# A minibinder against a DUF2019 domain

A phenylalanine stood out on one helix of the target, a DUF2019 domain-containing protein from Eubacteriales. Together with a nearby leucine and methionine, it formed a hydrophobic patch bordered by lysines and glutamates.

Target sequence: MSDINAIILEFVDASINNGIAQENGNSNQANKFYRVIQKKIKWLNEHGEICNPIFLKLLHHENDYVRYYTACALLHAKNNDALDTLLALTEKKGLVGFSSKMTIKEYKEGNI

Starting sequence of the 76-residue minibinder: MVLENIHERIYRLARSISSLDEREEFLEEILEDAEEYQEAYRESGGPNGPPAIEFLEEIKIVLSAMLADVRAKKRR

Predicted structure:
């Protein structure tokens, strides 16, 4: 069955392209890919696949935005590696580091 | 959720902190973070720097206004 593999590939591609769009200041394109990312995360949750080992491995993906969005998706699952991934991302220069700090603050305050 | 509605996210977090001292500290931390990321973009000199620098400047303006309000409330 290709559904889970296709979903994860689409999530990865959307995460990478979202990052490119954000760094280029192309907010329309960034929002477009963000919606794809959210749709794929929703699918994974609805089908009980959020903890699928292939998805979990994305916490170690080479792309900062893939790691960021994977960690965000896993925060509600109480995955200890997700928070560690976000903490490491805060050391990155640029928008992903800033966003990671914001997400950590939101998580600690119970807002997510 | 990266950068989407970031101004609303900052506002909501700040309002959730009832202590004016803690709210000021929170806002100062975010402002310092924005300045550090902005400077990192300036130092890198890459083609993606100017849009990120401009966006972070907008965030800094909002944060400075919120800080001024908190500090005014503390001075009574």
């Amino acid at each position: 069955m290709s559904d889970i593999n296709a979903i994860i590939l689409e999530f990865v591609d959307a995460s990478i392209n979202n990052g490119i769009a954000q760094e280029n200041g192309n907010s329309n394109q960034a929002n477009k890919f963000y919606r794809v990312i959210q749709k794929k995360i929703k699918w994974l949750n609805e089908h009980g696949e959020i903890c699928n080992p292939i998805f979990l491995k994305l916490l170690h993906h080479e792309n900062d935005y893939v790691r960021y969005y994977t960690a965000c998706a896993l925060l509600h699952a109480k995955n200890n590696d997700a928070l560690d991934t976000l903490l490491a991302l805060t050391e990155k220069k640029g928008l992903v580091g800033f966003s990671s700090k914001m997400t950590i603050k939101e998580y600690k305050e119970g807002n997510i | 959720m990266v950068l989407e509605n970031i101004h609303e996210r900052i506002y909501r977090l700040a309002r959730s902190i009832s202590s004016l001292d803690e709210r000021e500290e929170f806002l100062e931390e975010i402002l310092e973070d924005a300045e550090e990321y902005q400077e990192a973009y300036r130092e890198s000199g890459g083609p993606n720097g100017p849009p990120a620098i401009e966006f972070l400047e907008e965030i800094k303006i909002v944060l400075s206004a919120m800080l001024a309000d908190v500090r005014a409330k503390k001075r009574r």

Every structure and every effect on binding described here was computed, and none was measured. Each step made one or more substitutions in the binder and was compared with the working design, the best one up to that point. The starting design had no reliably predicted position on the target.

## The binder's loops and second helix

Step 1 changed Asn48 to Tyr, and relative to the starting design, predicted binding stayed about the same. The new ring, on a binder loop, only grazed the target's Glu23 and Asn24. Such a glancing contact probably buried too little surface to matter, and Asn48 was retained.

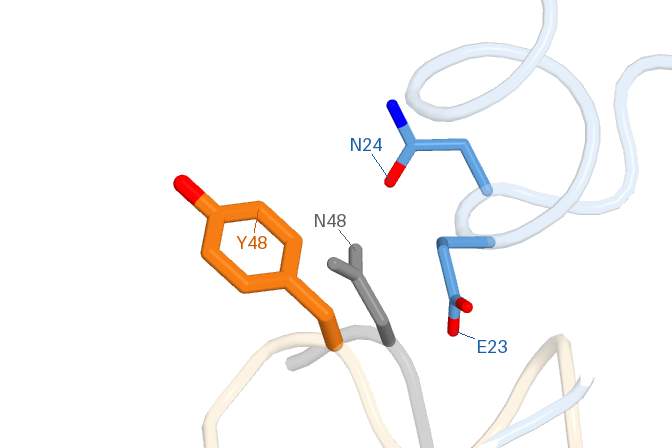
Asn48 to Tyr near the target's Glu23 and Asn24, with the old side chain in gray, the new one in orange and target residues in blue. Only one of the repeated predictions is pictured each time, with dashes for its possible hydrogen bonds; the description keeps to bonds found in a majority of the models.

Step 2 changed Glu4 to Gly, which left the modelled interaction essentially undisturbed. This removed a charge and added flexibility in the N-terminal loop, but the binder still had no settled placement from which to read contacts. Glu4 stayed.

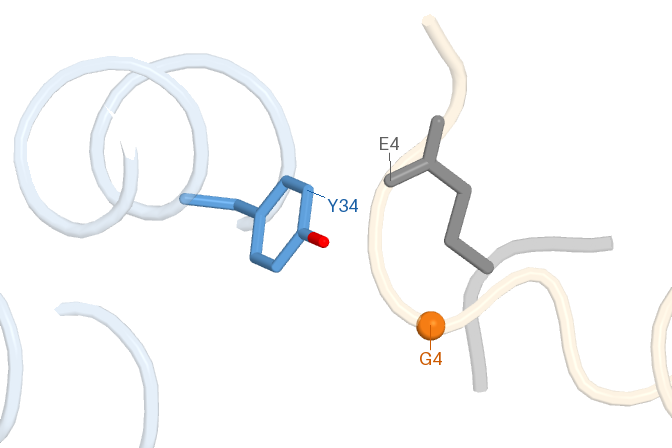
Glu4 to Gly, shown with the target's Tyr34.

Step 3, incorporating Glu29 to Leu, was not expected to alter affinity appreciably. The second helix traded an acid for a hydrophobic side chain, yet the docking remained uncertain, so the step said little about what this position preferred. Glu29 was retained.

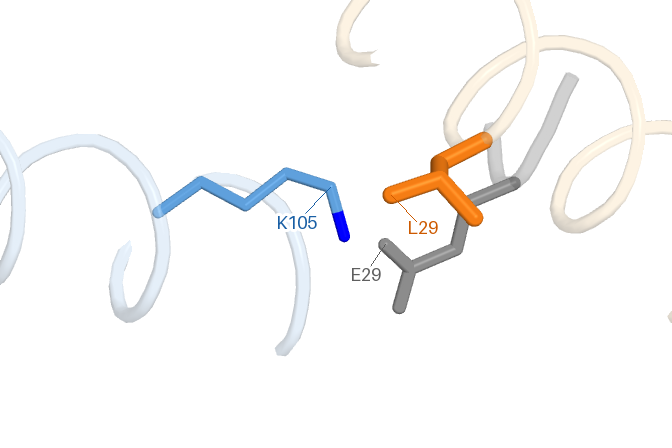
Glu29 to Leu, shown with the target's Lys105.

Step 4 changed Arg42 to Ile, and predicted binding improved. The isoleucine, also on the second helix, made no consistent contact with the target, so contacts did not explain the gain. An indirect effect on the binder's own packing was one possibility. Ile42 entered the working design.

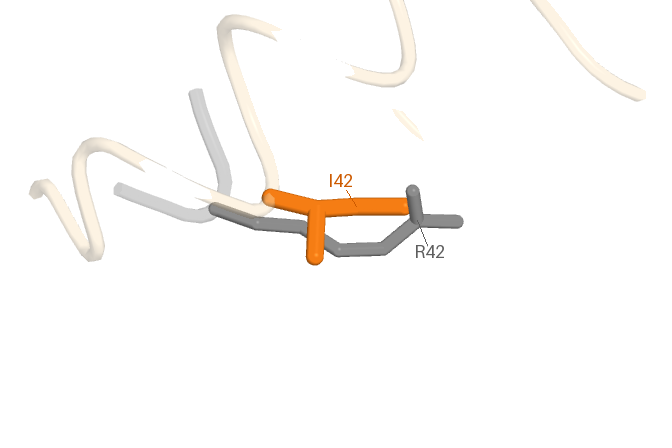
Arg42 to Ile, with no target residue close enough to be drawn.

Step 5 changed Glu4 to Ser, with little effect on the computed interaction. The glutamate had brushed the target's Asn31, whereas the serine formed a hydrogen bond to it. An exposed hydrogen bond often just replaces one made with water, which may be why it brought no benefit. Glu4 stayed.

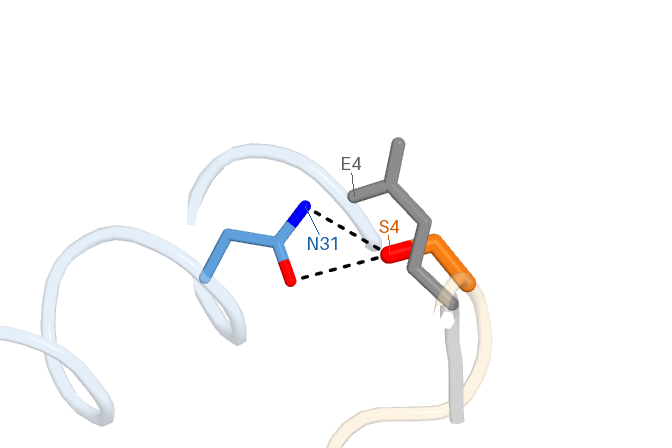
Glu4 to Ser beside the target's Asn31.

## Along the target's lysines and glutamates

Step 6 incorporated Val2 to Ala and Tyr37 to Lys, which together boosted predicted affinity. In the N-terminal loop, Val2 had rested against the target's Tyr34 and Tyr69, and the alanine kept only Tyr34. On the second helix, Tyr37 had hydrogen-bonded to the backbone of target Thr90 and Gly97 while lying against Lys93, Gly97, Phe98 and Lys101. The lysine kept the Thr90 bond and the packing with Lys93 and Gly97.

Elsewhere, binder Ser16 gained a hydrogen bond to target Asn111, while binder Glu29 formed a salt bridge with target Lys101 and binder Ile30 packed against that lysine. Binder Asp33 lost its salt bridge to target Lys105, and both it and binder Leu56 left target Phe98. Slimmer side chains may have let the binder settle differently, but neither substitution could be credited separately. Both were carried forward.

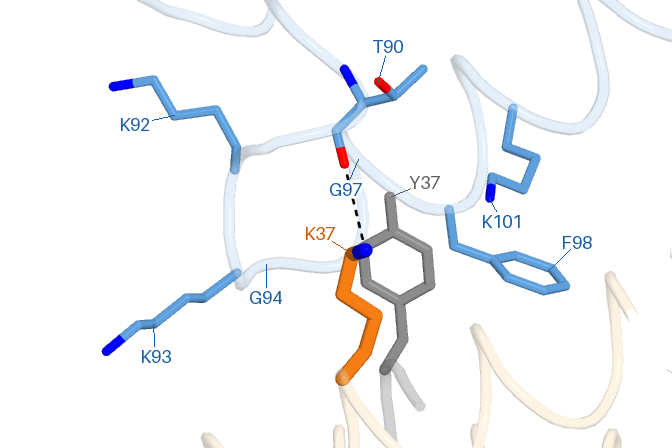
Tyr37 to Lys among target residues including Thr90, Lys93, Gly97, Phe98 and Lys101.

Step 7 changed Glu29 to Asp, and predicted binding improved over the working design. The glutamate had formed salt bridges with the target's Lys101 and Lys105. The aspartate preserved these and also packed against Lys105. Binder Leu3, Ile6 and Ile30 gained contact with target Leu95, Met102 and Lys105, respectively. Aspartate carries the same charge on a side chain one carbon shorter, so it may have allowed a closer fit without sacrificing the ion pairs. Asp29 was kept.

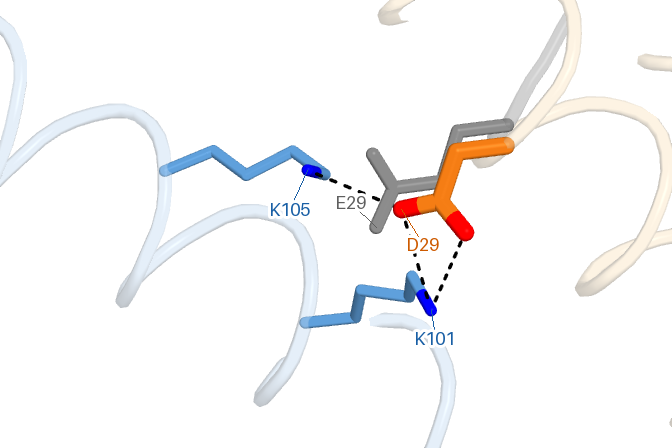
Glu29 to Asp with the target's Lys101 and Lys105.

Step 8 changed Glu22 to Arg, and the modelled interaction was reinforced. The glutamate, on the second helix, had no lasting partner on the target, whereas the arginine formed a salt bridge with the target's Glu109. Reversing the charge plausibly turned a mild repulsion into an attraction, outweighing the loss of binder Leu3's contact with target Leu95. Arg22 joined the working design.

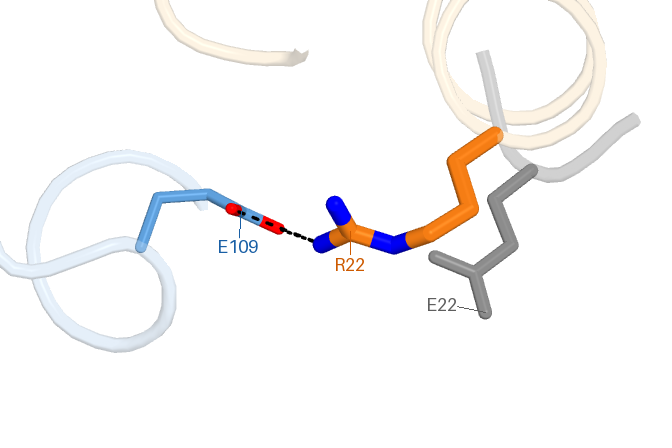
Glu22 to Arg with the target's Glu109.

Step 9, incorporating Leu13 to Val, raised the expected affinity. From the first helix, the leucine had touched the target's Lys105, Glu106 and Glu109. The valine kept both glutamates and exchanged Lys105 for Asn111. Binder Ile30 drew away from target Lys101, and binder Ile59 from target Phe98. A compact side chain perhaps fitted this polar edge more comfortably, though the contacts alone gave no clear reason. Val13 was carried forward.

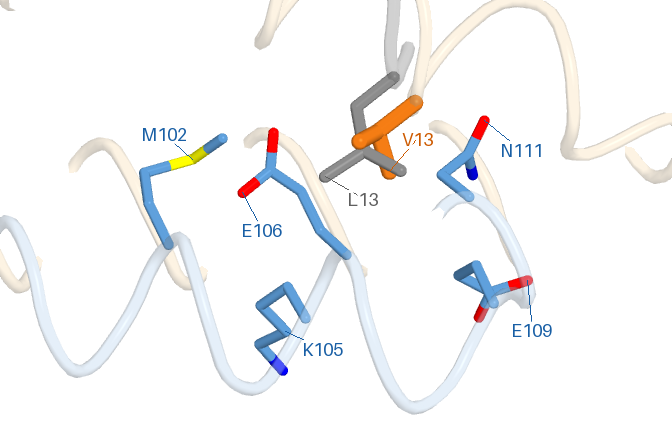
Leu13 to Val with the target's Met102, Lys105, Glu106, Glu109 and Asn111.

## The N-terminal loop and the hydrophobic patch

Step 10 combined Met1 to Val with Leu3 to Asn, and predicted binding deteriorated sharply. Met1 had packed against the target's Tyr68, while the valine found no regular partner. Leu3 had lain against target Gln22 and Leu95, but the asparagine moved to target Tyr34. Binder Ala2 lost that tyrosine, binder Glu4 lost its packing with target Asn31, and binder Val13 left target Glu109.

New contacts, including a hydrogen bond from binder Arg9 to target Thr103, did not compensate. The loop seemed to have lost its hydrophobic anchoring, although the cost could not be divided between the substitutions. Both were discarded.

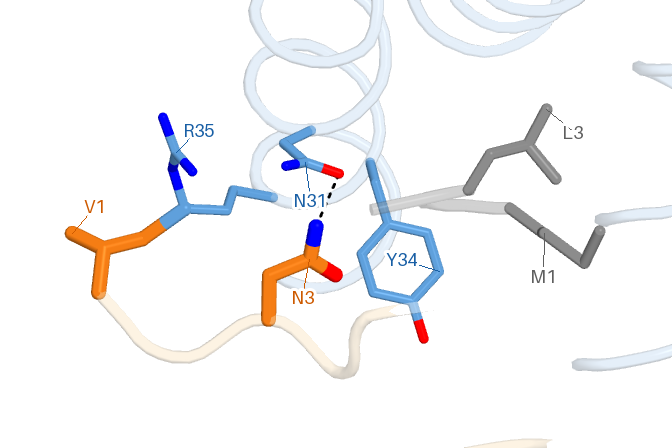
Met1 to Val and Leu3 to Asn near the target's Asn31, Tyr34 and Arg35, with the old binder laid onto the new pose.

Step 11 combined Ala40 to Glu with Leu56 to Phe, which severely undermined the computed interaction. Ala40, on the second helix, had sat against the target's Lys93, whereas the glutamate only skimmed Lys93 and Gly94. On the third helix, Leu56 had touched target Leu95, and the phenylalanine reached Phe98 as well.

Binder Asp33 gained salt bridges to target Lys101 and Lys105, but binder Ala34 lost target Phe98, and binder Leu3 and Glu4 lost their packing with target Gln22 and Asn31. The larger side chains may have shifted the binder out of its fit. This step could not assign the loss to either, and neither was kept.

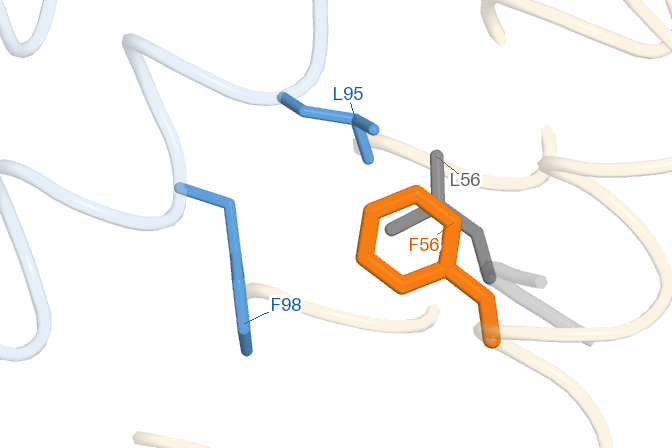
Leu56 to Phe with the target's Leu95 and Phe98.

Step 12, incorporating Ala34 to Leu, greatly reduced predicted affinity. The alanine, on the second helix, had packed directly against the target's Phe98. With leucine there, the binder could no longer be placed reliably at all. The likely reason was steric: a methyl group left room for the aromatic ring, and a bulkier side chain competed for that space despite being hydrophobic. Ala34 stayed.

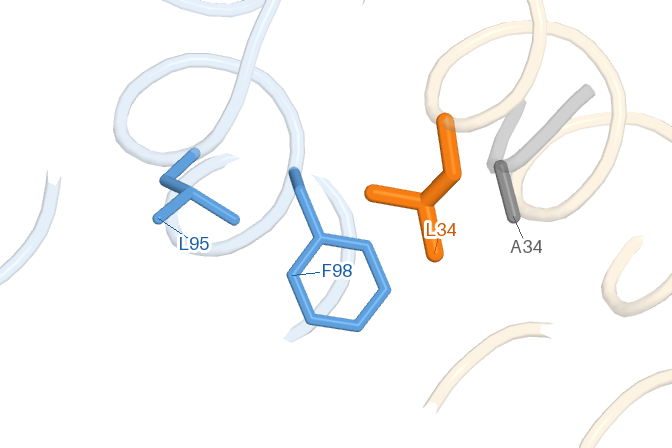
Ala34 to Leu with the target's Leu95 and Phe98.

Step 13 changed Ala2 to Gly, and predicted binding remained close to that of the working design. The alanine's packing against the target's Tyr34 gave way to faint contact with Tyr34 and Tyr69, while binder Ile59 regained target Phe98. The methyl group at position 2 apparently contributed little, but with nothing gained, Ala2 was retained.

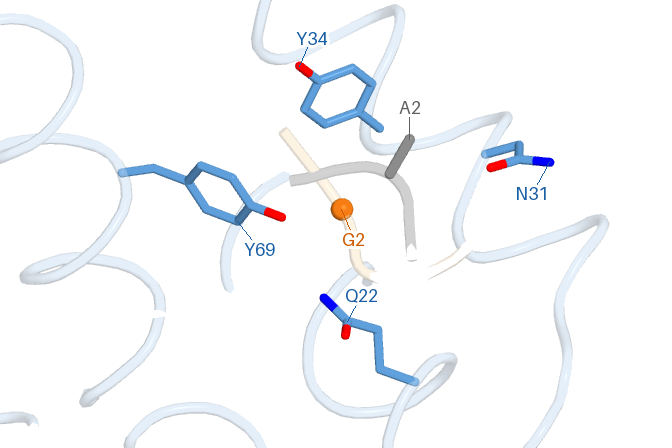
Ala2 to Gly with the target's Gln22, Asn31, Tyr34 and Tyr69.

Step 14 paired Asn5 to Gln with Ala52 to Val, leaving the modelled interaction largely undisturbed. Neither amide at position 5, in the N-terminal loop, engaged the target consistently. On the third helix, the valine kept the alanine's contact with target Leu95 and added Glu23, and binder Asn48 gained a hydrogen bond to target Asn24. Meanwhile, binder Ala2, Glu4 and Val13 lost their packing with target Tyr34, Asn31 and Asn111, respectively. Gains and losses may have cancelled, and the pair was not adopted.

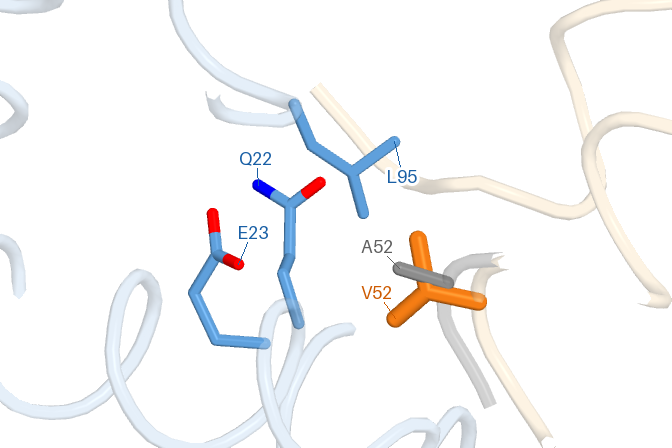
Ala52 to Val with the target's Gln22, Glu23 and Leu95.

## The flanks of the patch

Step 15 incorporated Ala40 to Glu alone, and expected affinity fell steeply. Close packing against the target's Lys93 again dwindled to a slight touch, with no salt bridge despite the opposite charges. Binder Lys37 lost both its hydrogen bond to the backbone of target Thr90 and its packing with Lys93, and binder Asp29 lost its salt bridge to target Lys105. New salt bridges from binder Asp33 and Glu36 to target Lys105 and Lys101 did not make up for this.

The glutamate probably disturbed a close approach to the target's Lys93 loop. It was enough by itself to cause a large loss like that of step 11, and Ala40 stayed.

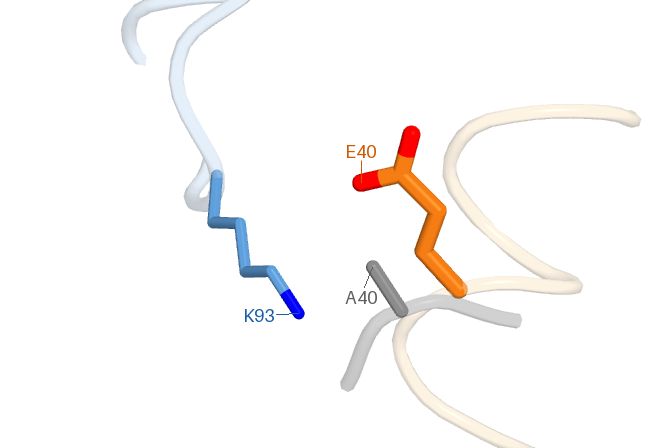
Ala40 to Glu beside the target's Lys93.

Step 16 changed Asn5 to Gln alone, and predicted binding persisted almost unchanged. Neither side chain had a stable contact with the target, so lengthening it presumably mattered little. This suggested that valine at position 52 had also been roughly neutral in step 14. Asn5 was retained.

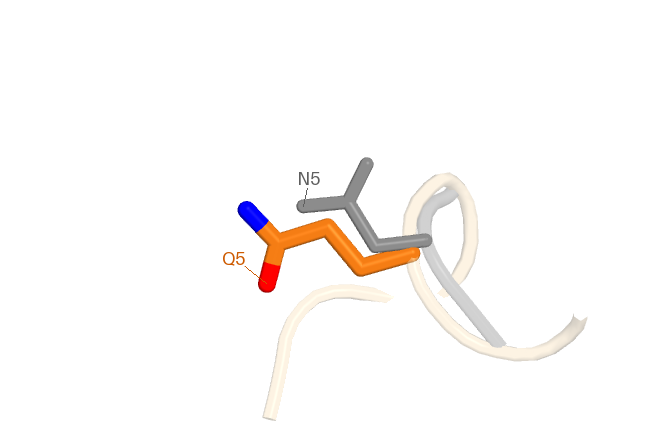
Asn5 to Gln, with no target residue near enough to be drawn.

Step 17 changed Arg9 to Gln, which undermined the computed interaction. From the first helix, the arginine had packed against the target's Met102 and Glu106 and formed a salt bridge with Glu106. The glutamine still touched Met102 but offered Glu106 only a hydrogen bond. Binder Val13 also lost target Glu109 and Asn111, and binder Asp29 no longer packed against target Lys105. Arginine's charge and reach probably helped hold this side of the interface together, so Arg9 stayed.

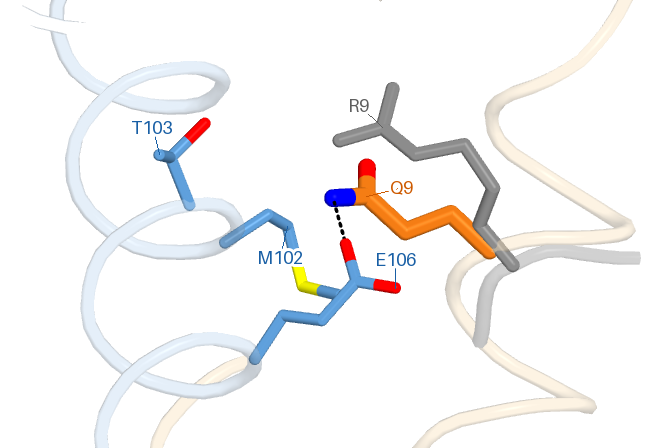
Arg9 to Gln with the target's Met102, Thr103 and Glu106.

Step 18 incorporated Arg9 to Gln together with Leu56 to Phe, and predicted affinity dropped heavily. The glutamine again replaced the salt bridge to target Glu106 with a hydrogen bond, and binder Val13 and Asp29 lost the same packing as before. The phenylalanine spread beyond target Leu95 to Gly94 and Phe98. Because the loss was larger than with Gln9 alone, the ring appeared to add a cost of its own, perhaps through crowding, although it was never tested singly. Neither substitution was kept.

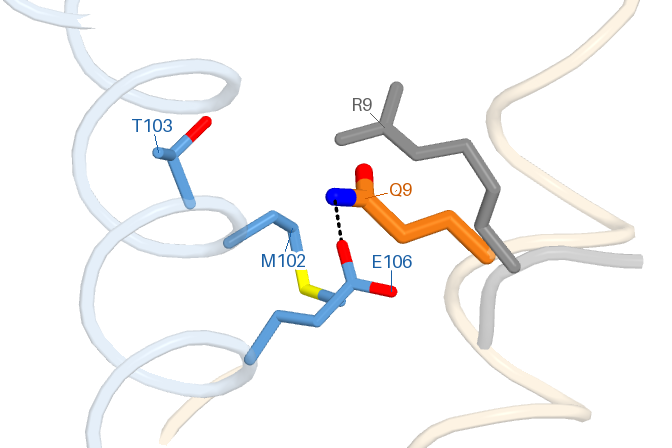
Arg9 to Gln in the paired substitution, with the target's Met102, Thr103 and Glu106.

## The whole interface

The best design overall was the one reached in step 9. It carried Val2 to Ala, Leu13 to Val, Glu22 to Arg, Glu29 to Asp, Tyr37 to Lys and Arg42 to Ile. It was predicted to bind far better than the starting design, with a confidently modelled interface.

Final sequence: MALENIHERIYRVARSISSLDRREEFLEDILEDAEEKQEAYIESGGPNGPPAIEFLEEIKIVLSAMLADVRAKKRR

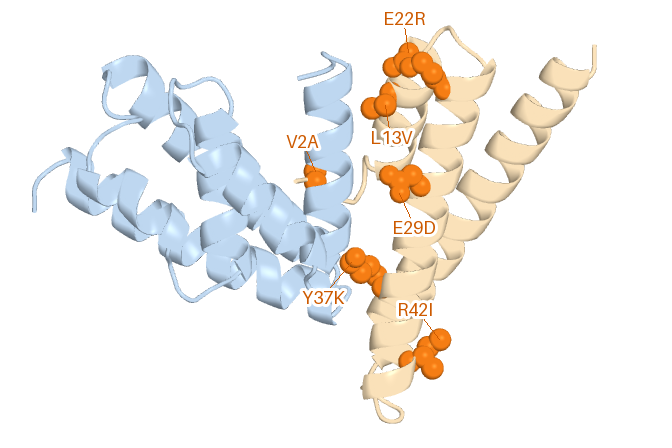
The final complex, with the target in pale blue, the binder in pale orange and the side chains that differ from the start as orange spheres.

The predictions favored a close hydrophobic fit over the target's Leu95, Phe98 and Met102. Binder Ile6, Ile10, Phe26, Ile30 and Ala34 covered the Phe98 and Met102 end, while binder Leu3, Tyr41, Ala52, Phe55 and Leu56 surrounded Leu95. Most of these were never varied, so their roles rested on modelled contacts alone.

Around that core, the predictions favored matched charges: arginines at binder positions 9 and 22 for the target's Glu106 and Glu109, and a short acid at position 29 for its Lys101 and Lys105. They also favored a compact valine at binder position 13 and isoleucine at 42, the latter for unexplained reasons. Lys37, bonded to the backbone of target Thr90, was supported only in combination with Ala2. Binder positions 2, 4, 5 and 52 tolerated the modest changes tried.

The predictions argued against enlarging binder Ala34 opposite target Phe98, placing glutamate at position 40 opposite target Lys93, removing the charge of Arg9, or replacing Met1 and Leu3 together with smaller or more polar residues. Less directly, they disfavored an aromatic ring at position 56. Overall, they favored small side chains where the helices approached the target closely, with complementary charges along the rim.